# Designing a minibinder for SCP-like extracellular protein

The target is the SCP-like extracellular protein from Limnospira.

Target sequence: MILQSSTVNQDLITDFKPGIDKLRVPDGVTIADLRIKQSDTSTLILLDGQTVATLENVDVESITTRDFIGELGAANHADIQLDLGETASNLRFEQQVLELVNQERVREDLQPLRLNPLLTQAARTHSTNMALQDFFSHTGIDGSNLTDRIRATGFTLIVPLAENMAAGHTTPELVVEGWMDSPGHRDNILNPDFTQIGVGHYFLENDTGDLMDYNHYWTKVFSGG

Starting binder sequence: RRRRSRPMPAEIMAQFEKFKRKLAADYGEEKAALVDEDDFDDNLLDGKAPELNRRLGLPADAR

Predicted complex (target, then binder):
């Protein structure tokens, strides 16, 4: 199947088998140019903000670069970038984490942290990558560290910086409780030198790991300034 | 190891029991017996998993 670059030629694919079938990327397009998005029970494939294919009854987490034929792109990663967008559920959970973190800070007579959208973008991307690339680490599969990921958003780096992560907790209350019960993580939440925060949550319903099916991934990024 | 002041939430306990079954199936009952509720709770946080993985003979970043 050859992906089209026009919505007039959008393909509806009812029988795509991940790991078996392949999609050919058009000339002049790389795999890294695609966005892949879950829509109900189906996977949408987007190019330049336009849906170019719909894979019926395919979970987005089953799609990898191995399902495509074409150039990988300038980023030199083997993994497909997923653009899951904001959902009402993600926004609610991220907002609740922020509120709970700031409640803890106010209890300690600290200023609440300001939510920063570029830090949030970095946090969301990392949570999503951990889920879809099957890892749990402050170091991305591409070798990126926290500073690299923040810089990639266009955020002007302001030290100090820190990152707290977690996986498996199904609610904001559980994850914030877990961080507060952990001295190093609590120290980041209660650090008076931080003024800004980004919060990223990602849910992967059919998460399969070597030992754990976490499903929920949480990242907080803290900055001065 | 910190004394737990509250029982583990039911959702986390279900994950813990699943984790132990997978660990026993993949690496044997002896390795599974090395893990308790506090170890598992630590495993869900980024700064704690390397110690558990090291005790189990797994890569530090295994999940």
């Amino acid at each position: 199947m050859i992906l089209q670059s026009s919505t007039v030629n959008q393909d509806l694919i009812t029988d795509f088998k991940p790991g078996i079938d392949k999609l050919r990327v058009p000339d002049g397009v790389t795999i890294a140019d695609l966005r892949i998005k879950q829509s109900d029970t189906s996977t949408l494939i987007l190019l330049d903000g336009q849906t170019v294919a719909t894979l019926e009854n395919v979970d987005v987490e089953s799609i990898t670069t191995r399902d495509f034929i074409g150039e990988l792109g300038a980023a030199n990663h083997a993994d497909i970038q997923l653009d899951l967008g904001e959902t009402a559920s993600n926004l609610r959970f991220e907002q609740q984490v922020l509120e709970l973190v700031n409640q803890e800070r106010v209890r300690e007579d600290l200023q609440p942290l300001r939510l920063n959208p570029l830090l949030t973008q970095a946090a969301r991307t990392h949570s999503t990558n951990m889920a879809l690339q099957d890892f749990f680490s402050h170091t991305g599969i591409d070798g990126s560290n926290l500073t690299d990921r923040i810089r990639a958003t266009g955020f002007t780096l302001i030290v100090p910086l820190a990152e707290n992560m977690a996986a498996g907790h199904t609610t904001p209350e559980l994850v914030v409780e877990g961080w507060m019960d952990s001295p190093g993580h609590r120290d980041n939440i209660l650090n008076p030198d931080f003024t800004q925060i980004g919060v990223g949550h990602y849910f992967l319903e059919n998460d399969t790991g070597d030992l754990m099916d976490y499903n929920h991934y949480w990242t907080k990024v803290f900055s001065g300034g | 190891r910190r004394r737990r002041s509250r029982p583990m939430p039911a959702e986390i306990m279900a994950q813990f029991e699943k984790f132990k079954r997978k660990l026993a199936a993949d690496y044997g009952e002896e390795k599974a017996a090395l893990v308790d509720e506090d170890d598992f709770d630590d495993n869900l946080l980024d700064g704690k998993a390397p110690e558990l993985n090291r005790r189990l003979g797994l890569p530090a970043d295994a999940r």

Every structure and outcome here comes from computational prediction of the interface, not from measurement.

## Helix 3 and the target's H169, M212 and Y214

What does L44E, in the binder's helix 3, do to the starting design?

The variant is predicted to bind far worse. L44 rests against the target's H169 and Y214 and forms a backbone hydrogen bond with target A167. With glutamate, the binder cannot be placed reliably, perhaps because a charge is costly to bury between those rings. The starting design remains the current lead.

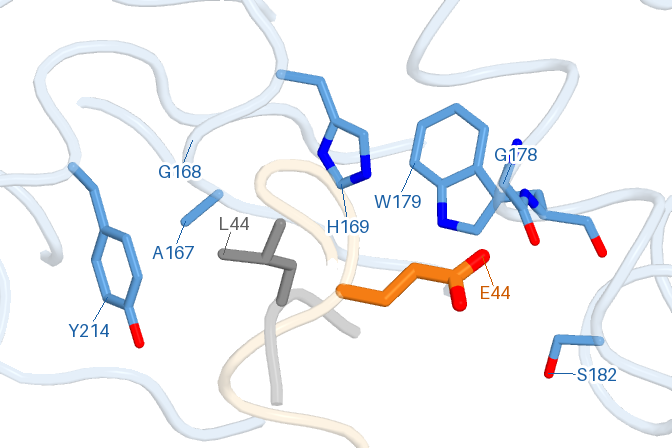
L44E laid onto the earlier design's pose, with the old side chain gray, the new one orange and target residues, including A167, H169 and Y214, blue. The close-ups each come from a single predicted structure, whose polar contacts are dashed; the text follows the consensus of the predictions, so the two can differ.

How does F40Q, one turn earlier in that helix, fare?

Its predicted effect is strongly negative, and the swap is dropped. F40 lies against the target's M212, a favorable pairing of aromatic ring and methionine. The glutamine variant has no dependable binding position, which suggests that a polar amide cannot replace this hydrophobic contact.

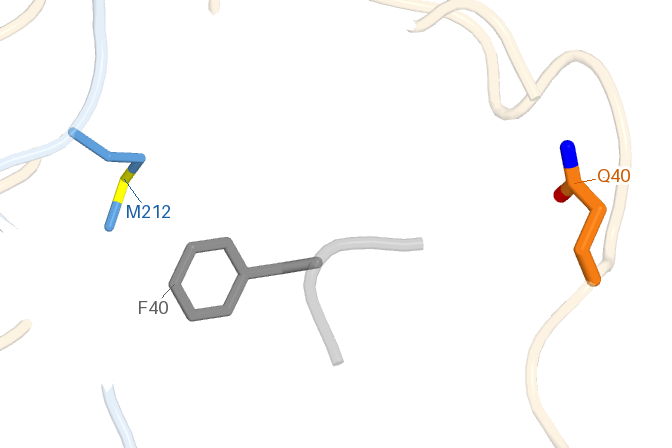
F40Q laid onto the earlier design's pose, beside target M212.

What happens with a small nonpolar side chain, in L44A?

This design is predicted to bind worse, so L44 stays. Its placement on the target is uncertain. Alanine could in principle keep the backbone bond to target A167, but its methyl group is probably too short to cover target H169 and Y214.

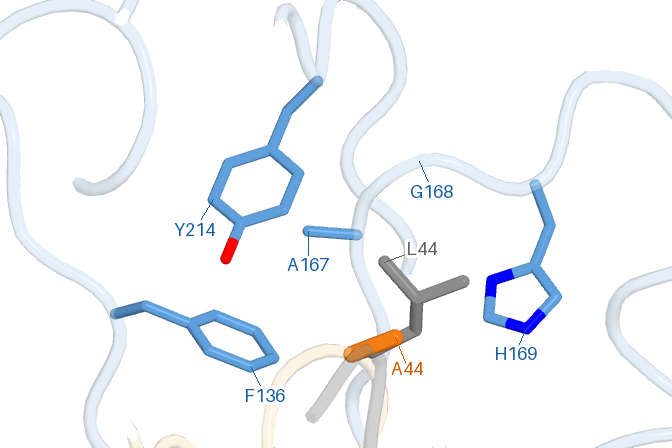
L44A with target F136, A167, G168, H169 and Y214.

## Helix 1 and the target's loops

How does the design respond to D26F, in binder helix 1?

It is predicted to bind much worse than the current lead. D26 only grazes the target's D210 and L211, so there is little direct contact to lose. The phenylalanine variant yields no trustworthy complex, and the contacts do not explain why.

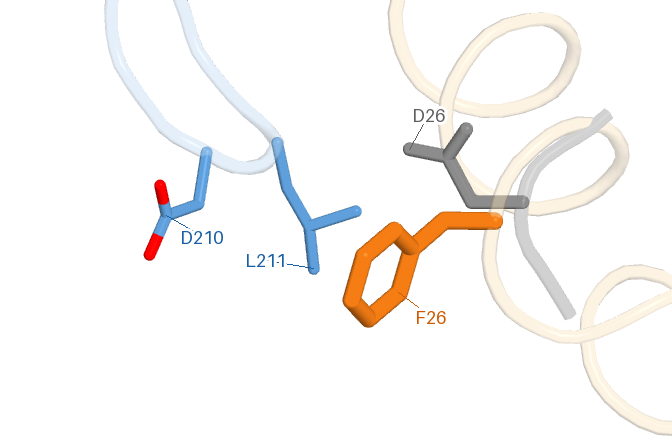
D26F laid onto the earlier design's pose, near target D210 and L211.

What is the effect of Q15K, earlier in the same helix?

The predicted effect is large and negative. Q15 hydrogen-bonds to the backbone of target G168, whereas the lysine variant finds no convincing position. Lysine can also donate hydrogen bonds, but its extra length and charge may suit this spot less than a neutral amide does. Q15 is kept.

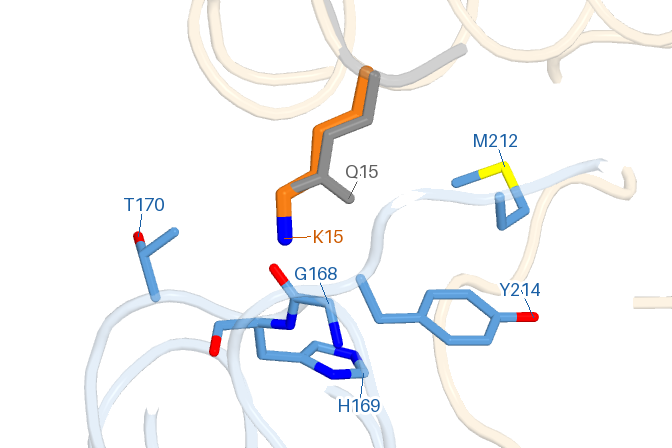
Q15K laid onto the earlier design's pose, near target G168, H169 and T170.

Does trading an acid for its amide, in D26N, help or hurt?

The swap has a negative predicted effect and is set aside. Asparagine keeps roughly the shape of aspartate while removing a negative charge near target D210, yet the binder's position becomes uncertain. Neutralizing that charge is apparently not enough.

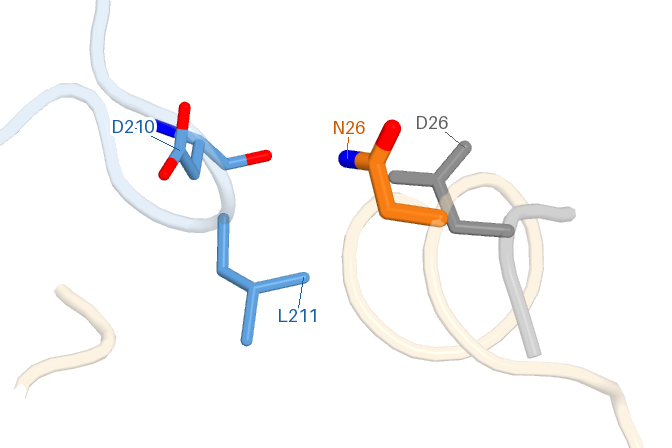
D26N laid onto the earlier design's pose, near target D210 and L211.

What does D26K do at the same position?

This variant is predicted to bind far better and becomes the current lead. Where aspartate hardly reached the target, the long, positive K26 forms a salt bridge with target D210. The binder's N-terminal loop also gains contacts: R4 pairs with target E177 and rests on target D181, and P9 meets E177.

In exchange, binder E11 stops packing against target T170, and binder D46 loses its hydrogen bond to target H138 and its packing against target H185. The gain may reflect both the new charge pair and these wider adjustments.

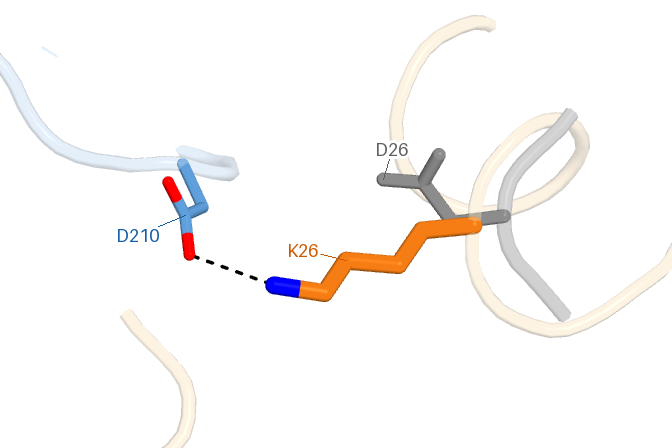
D26K beside target D210, with the old binder laid onto the new pose.

## Helix 3 and the N-terminal loop

With K26 carried forward, how does L44Y compare?

It is predicted to bind far worse, so leucine stays. The defined fit of L44 against target H169 and Y214 gives way to a complex that cannot be modelled with confidence. Tyrosine's rigid ring may be the wrong shape for the space that leucine fills.

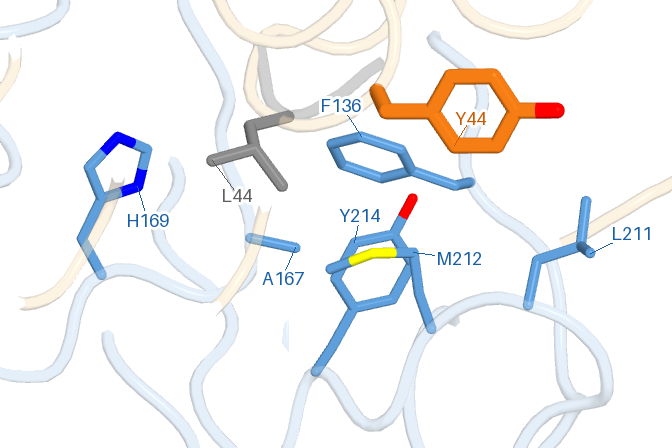
L44Y among target residues including A167, H169, M212 and Y214.

What follows from P9S, in the binder's N-terminal loop?

A strongly negative effect is predicted, and P9 is retained. Proline sits against the target's L174 and E177, while serine merely brushes L174. Nearby, binder R4 and R6 lose their salt bridges to target D181. New polar contacts from binder K22 and D46 do not make up the difference. Proline plausibly supplies both a nonpolar surface and the stiffness that positions the arginines.

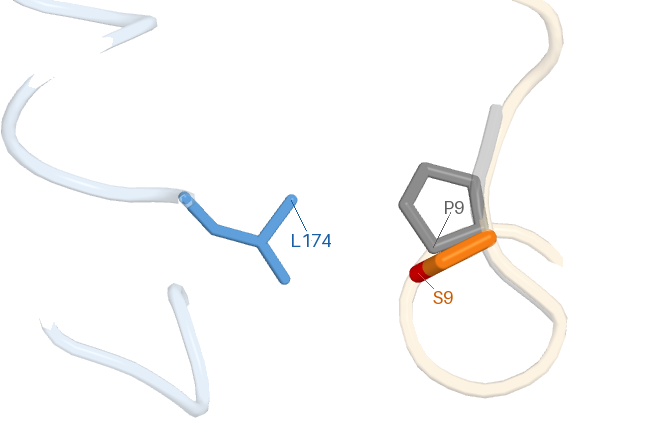
P9S beside target L174, with the old binder laid onto the new pose.

How does N43I, in binder helix 3, turn out?

The design is predicted to bind much better and takes over as the current lead, carrying K26 and I43. N43 hydrogen-bonds to target Y214, and isoleucine replaces that bond with nonpolar packing, which appears to suit the tyrosine well. The binder's loop may contribute too: R2 now touches target P183, and S5 and R6 gain backbone hydrogen bonds to target D181.

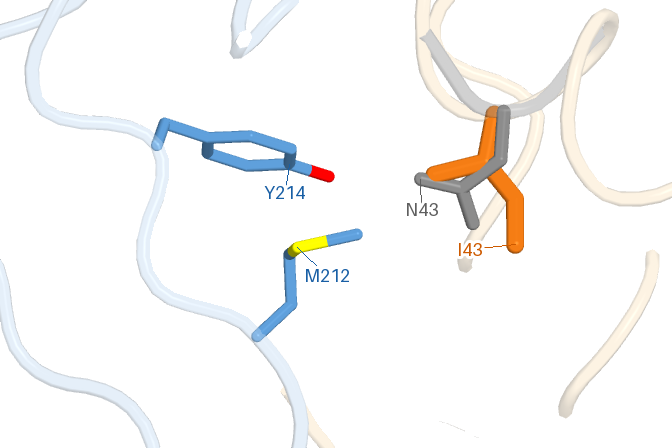
N43I with target M212 and Y214.

What about an aromatic ring there, with I43F?

The predicted effect is strongly negative, so I43 stays. Phenylalanine still lies against target Y214, adds a backbone hydrogen bond to it and reaches target M212. However, despite some gains elsewhere, binder R4 loses its hold on target E177 and D181, and binder R2 leaves target P183. The larger ring may shift the binder enough to weaken the distant loop's fit.

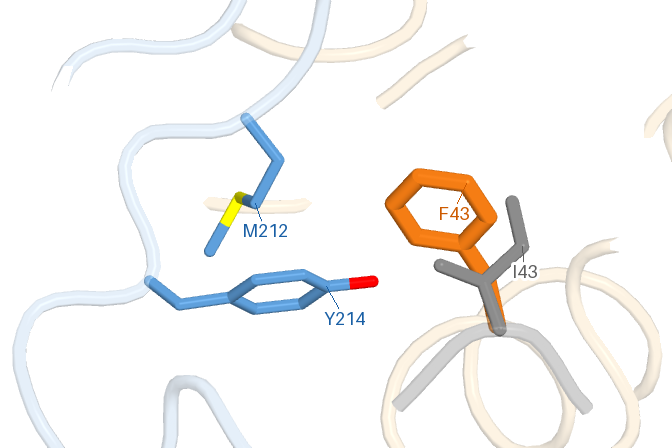
I43F with target M212 and Y214.

## The ends of helix 1

How does K26Y compare with the current lead?

Predicted binding is about the same, and K26 is kept. Tyrosine gives up the salt bridge to target D210 and instead lies against D210 and target L211, while binder R2 and S5 lose contacts. Packing can apparently stand in for the charge pair. The contacts do not explain why the similar phenylalanine fares so poorly, although that round uses a design without I43 and phenylalanine lacks tyrosine's hydroxyl.

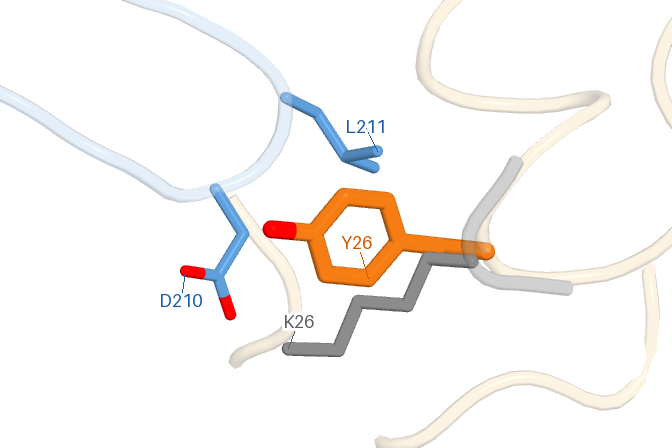
K26Y with target D210 and L211.

What does E11A do at the other end of the helix?

It leaves predicted binding essentially unchanged and is not carried forward. E11 hydrogen-bonds to target T170 and touches both T170 and target L174. Alanine keeps only the L174 contact, and binder R2 again leaves target P183. The hydrogen bond seems to be worth little, as is common where water can serve equally well.

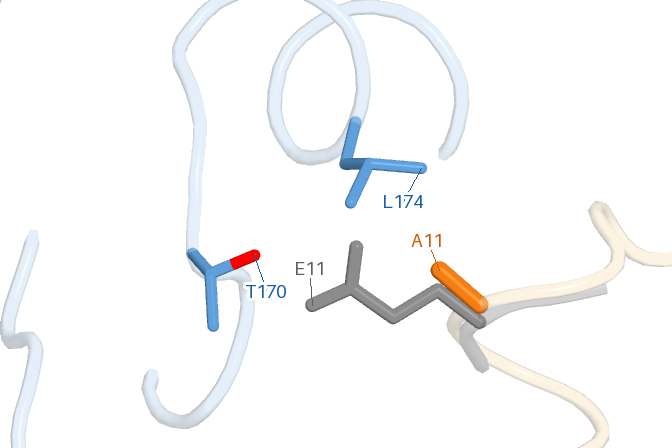
E11A with target T170 and L174.

## Around the target's M212

What is the result of A49L, in binder helix 4?

The predicted effect is positive, and L49 joins K26 and I43 in the current lead. Alanine skims target Y214, and leucine makes only glancing contact with Y214 and target M212. The clearer changes lie elsewhere: binder I43 now rests on M212, and binder K18 and K22 form salt bridges with target D213, although binder R2 loses target P183. Leucine may therefore act indirectly, by adjusting how the helices sit.

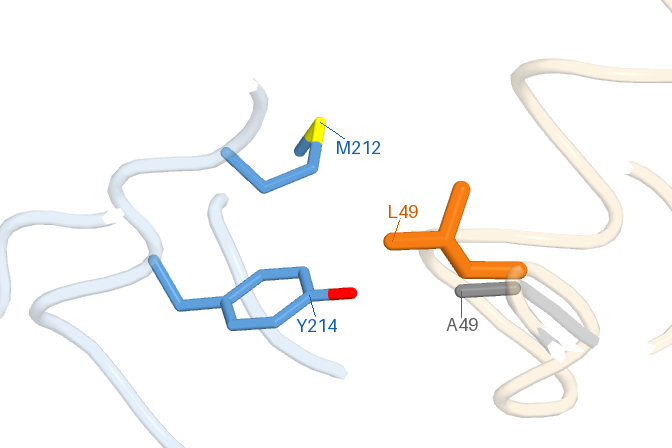
A49L with target M212 and Y214.

How does F19I, in the middle of binder helix 1, perform?

The variant is predicted to bind far worse, so F19 remains. Phenylalanine spans the target's L211 and M212, but isoleucine reaches only M212. A new contact between binder L45 and target H185 does not compensate. Both side chains are hydrophobic, so the ring's breadth is probably what matters.

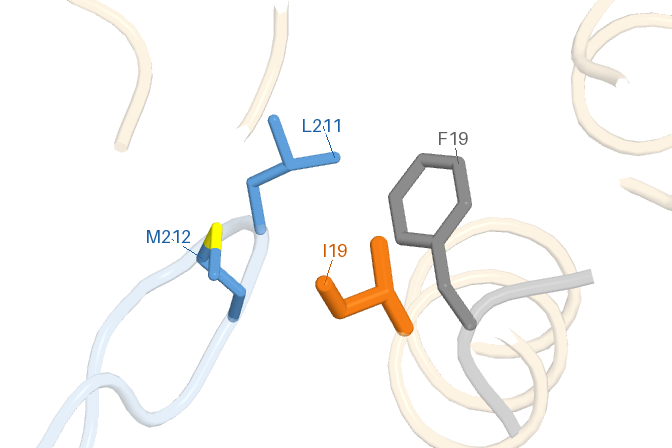
F19I with target L211 and M212.

What happens with L44W, back in helix 3?

It is predicted to bind worse, and the current lead stands. Tryptophan keeps leucine's backbone bond to target A167 and its contacts with target H169 and Y214, and also presses against the target's A167, G168 and M212. Binder helix 1 loses ground, however: I12 leaves H169, Q15 loses its bond to G168, and K22 its salt bridge to target D213. Taken with the glutamate, alanine and tyrosine rounds, this suggests a site suited to a medium-sized aliphatic side chain.

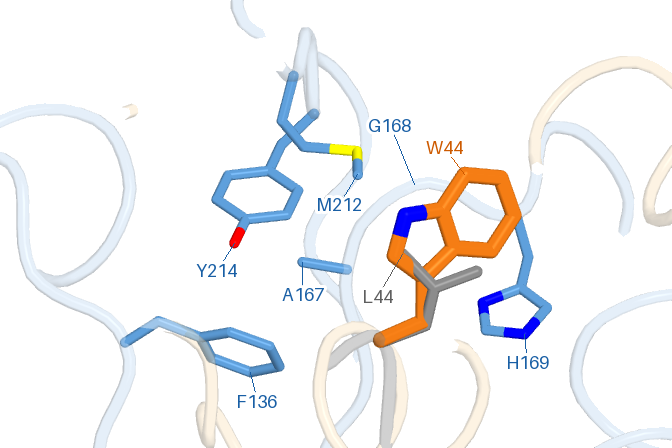
L44W among target residues including A167, G168, H169, M212 and Y214.

## The whole interface

The best design of the series combines D26K, N43I and A49L, and is predicted to bind far better than the start, with a confidently modelled interface.

Final binder sequence: RRRRSRPMPAEIMAQFEKFKRKLAAKYGEEKAALVDEDDFDDILLDGKLPELNRRLGLPADAR

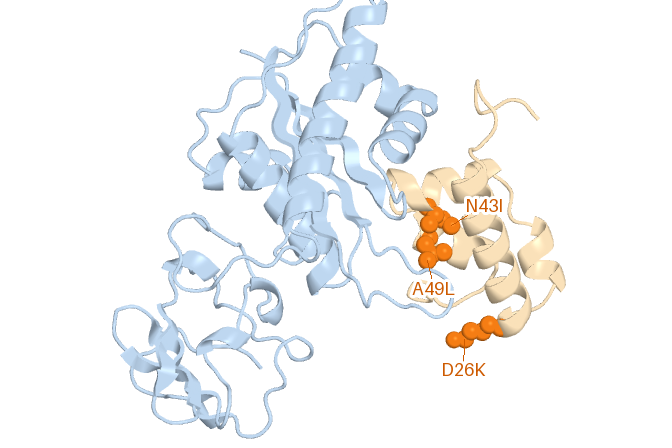
The whole final complex, with the target pale blue, the binder pale orange and the side chains that differ from the start as orange spheres.

The predictions favor a closely fitted hydrophobic surface over the target's L211, M212, Y214 and H169. On the binder, that means aromatic rings at F19 and F40 and branched aliphatic side chains at I43 and L44, with L49 at the edge.

Around this core, they favor positive side chains facing the target's acids: binder K18 and K22 at D213, R4 and R6 at E177 or D181, and R63 at D134 and D207, though no swap tests those positions directly. Binder position 26 does well with lysine facing target D210, and about equally well with tyrosine. The binder's neutral Q15 suits the backbone of target G168, and its rigid P9 suits target L174, while its position 11 tolerates alanine.

The predictions argue against a polar residue at binder position 40, a charged or very small one at 44, and aromatic rings at 43 or 44, where extra local contact can come at the expense of contacts elsewhere. They also disfavor serine at 9, lysine at 15, isoleucine at 19, and aspartate, asparagine or phenylalanine at 26.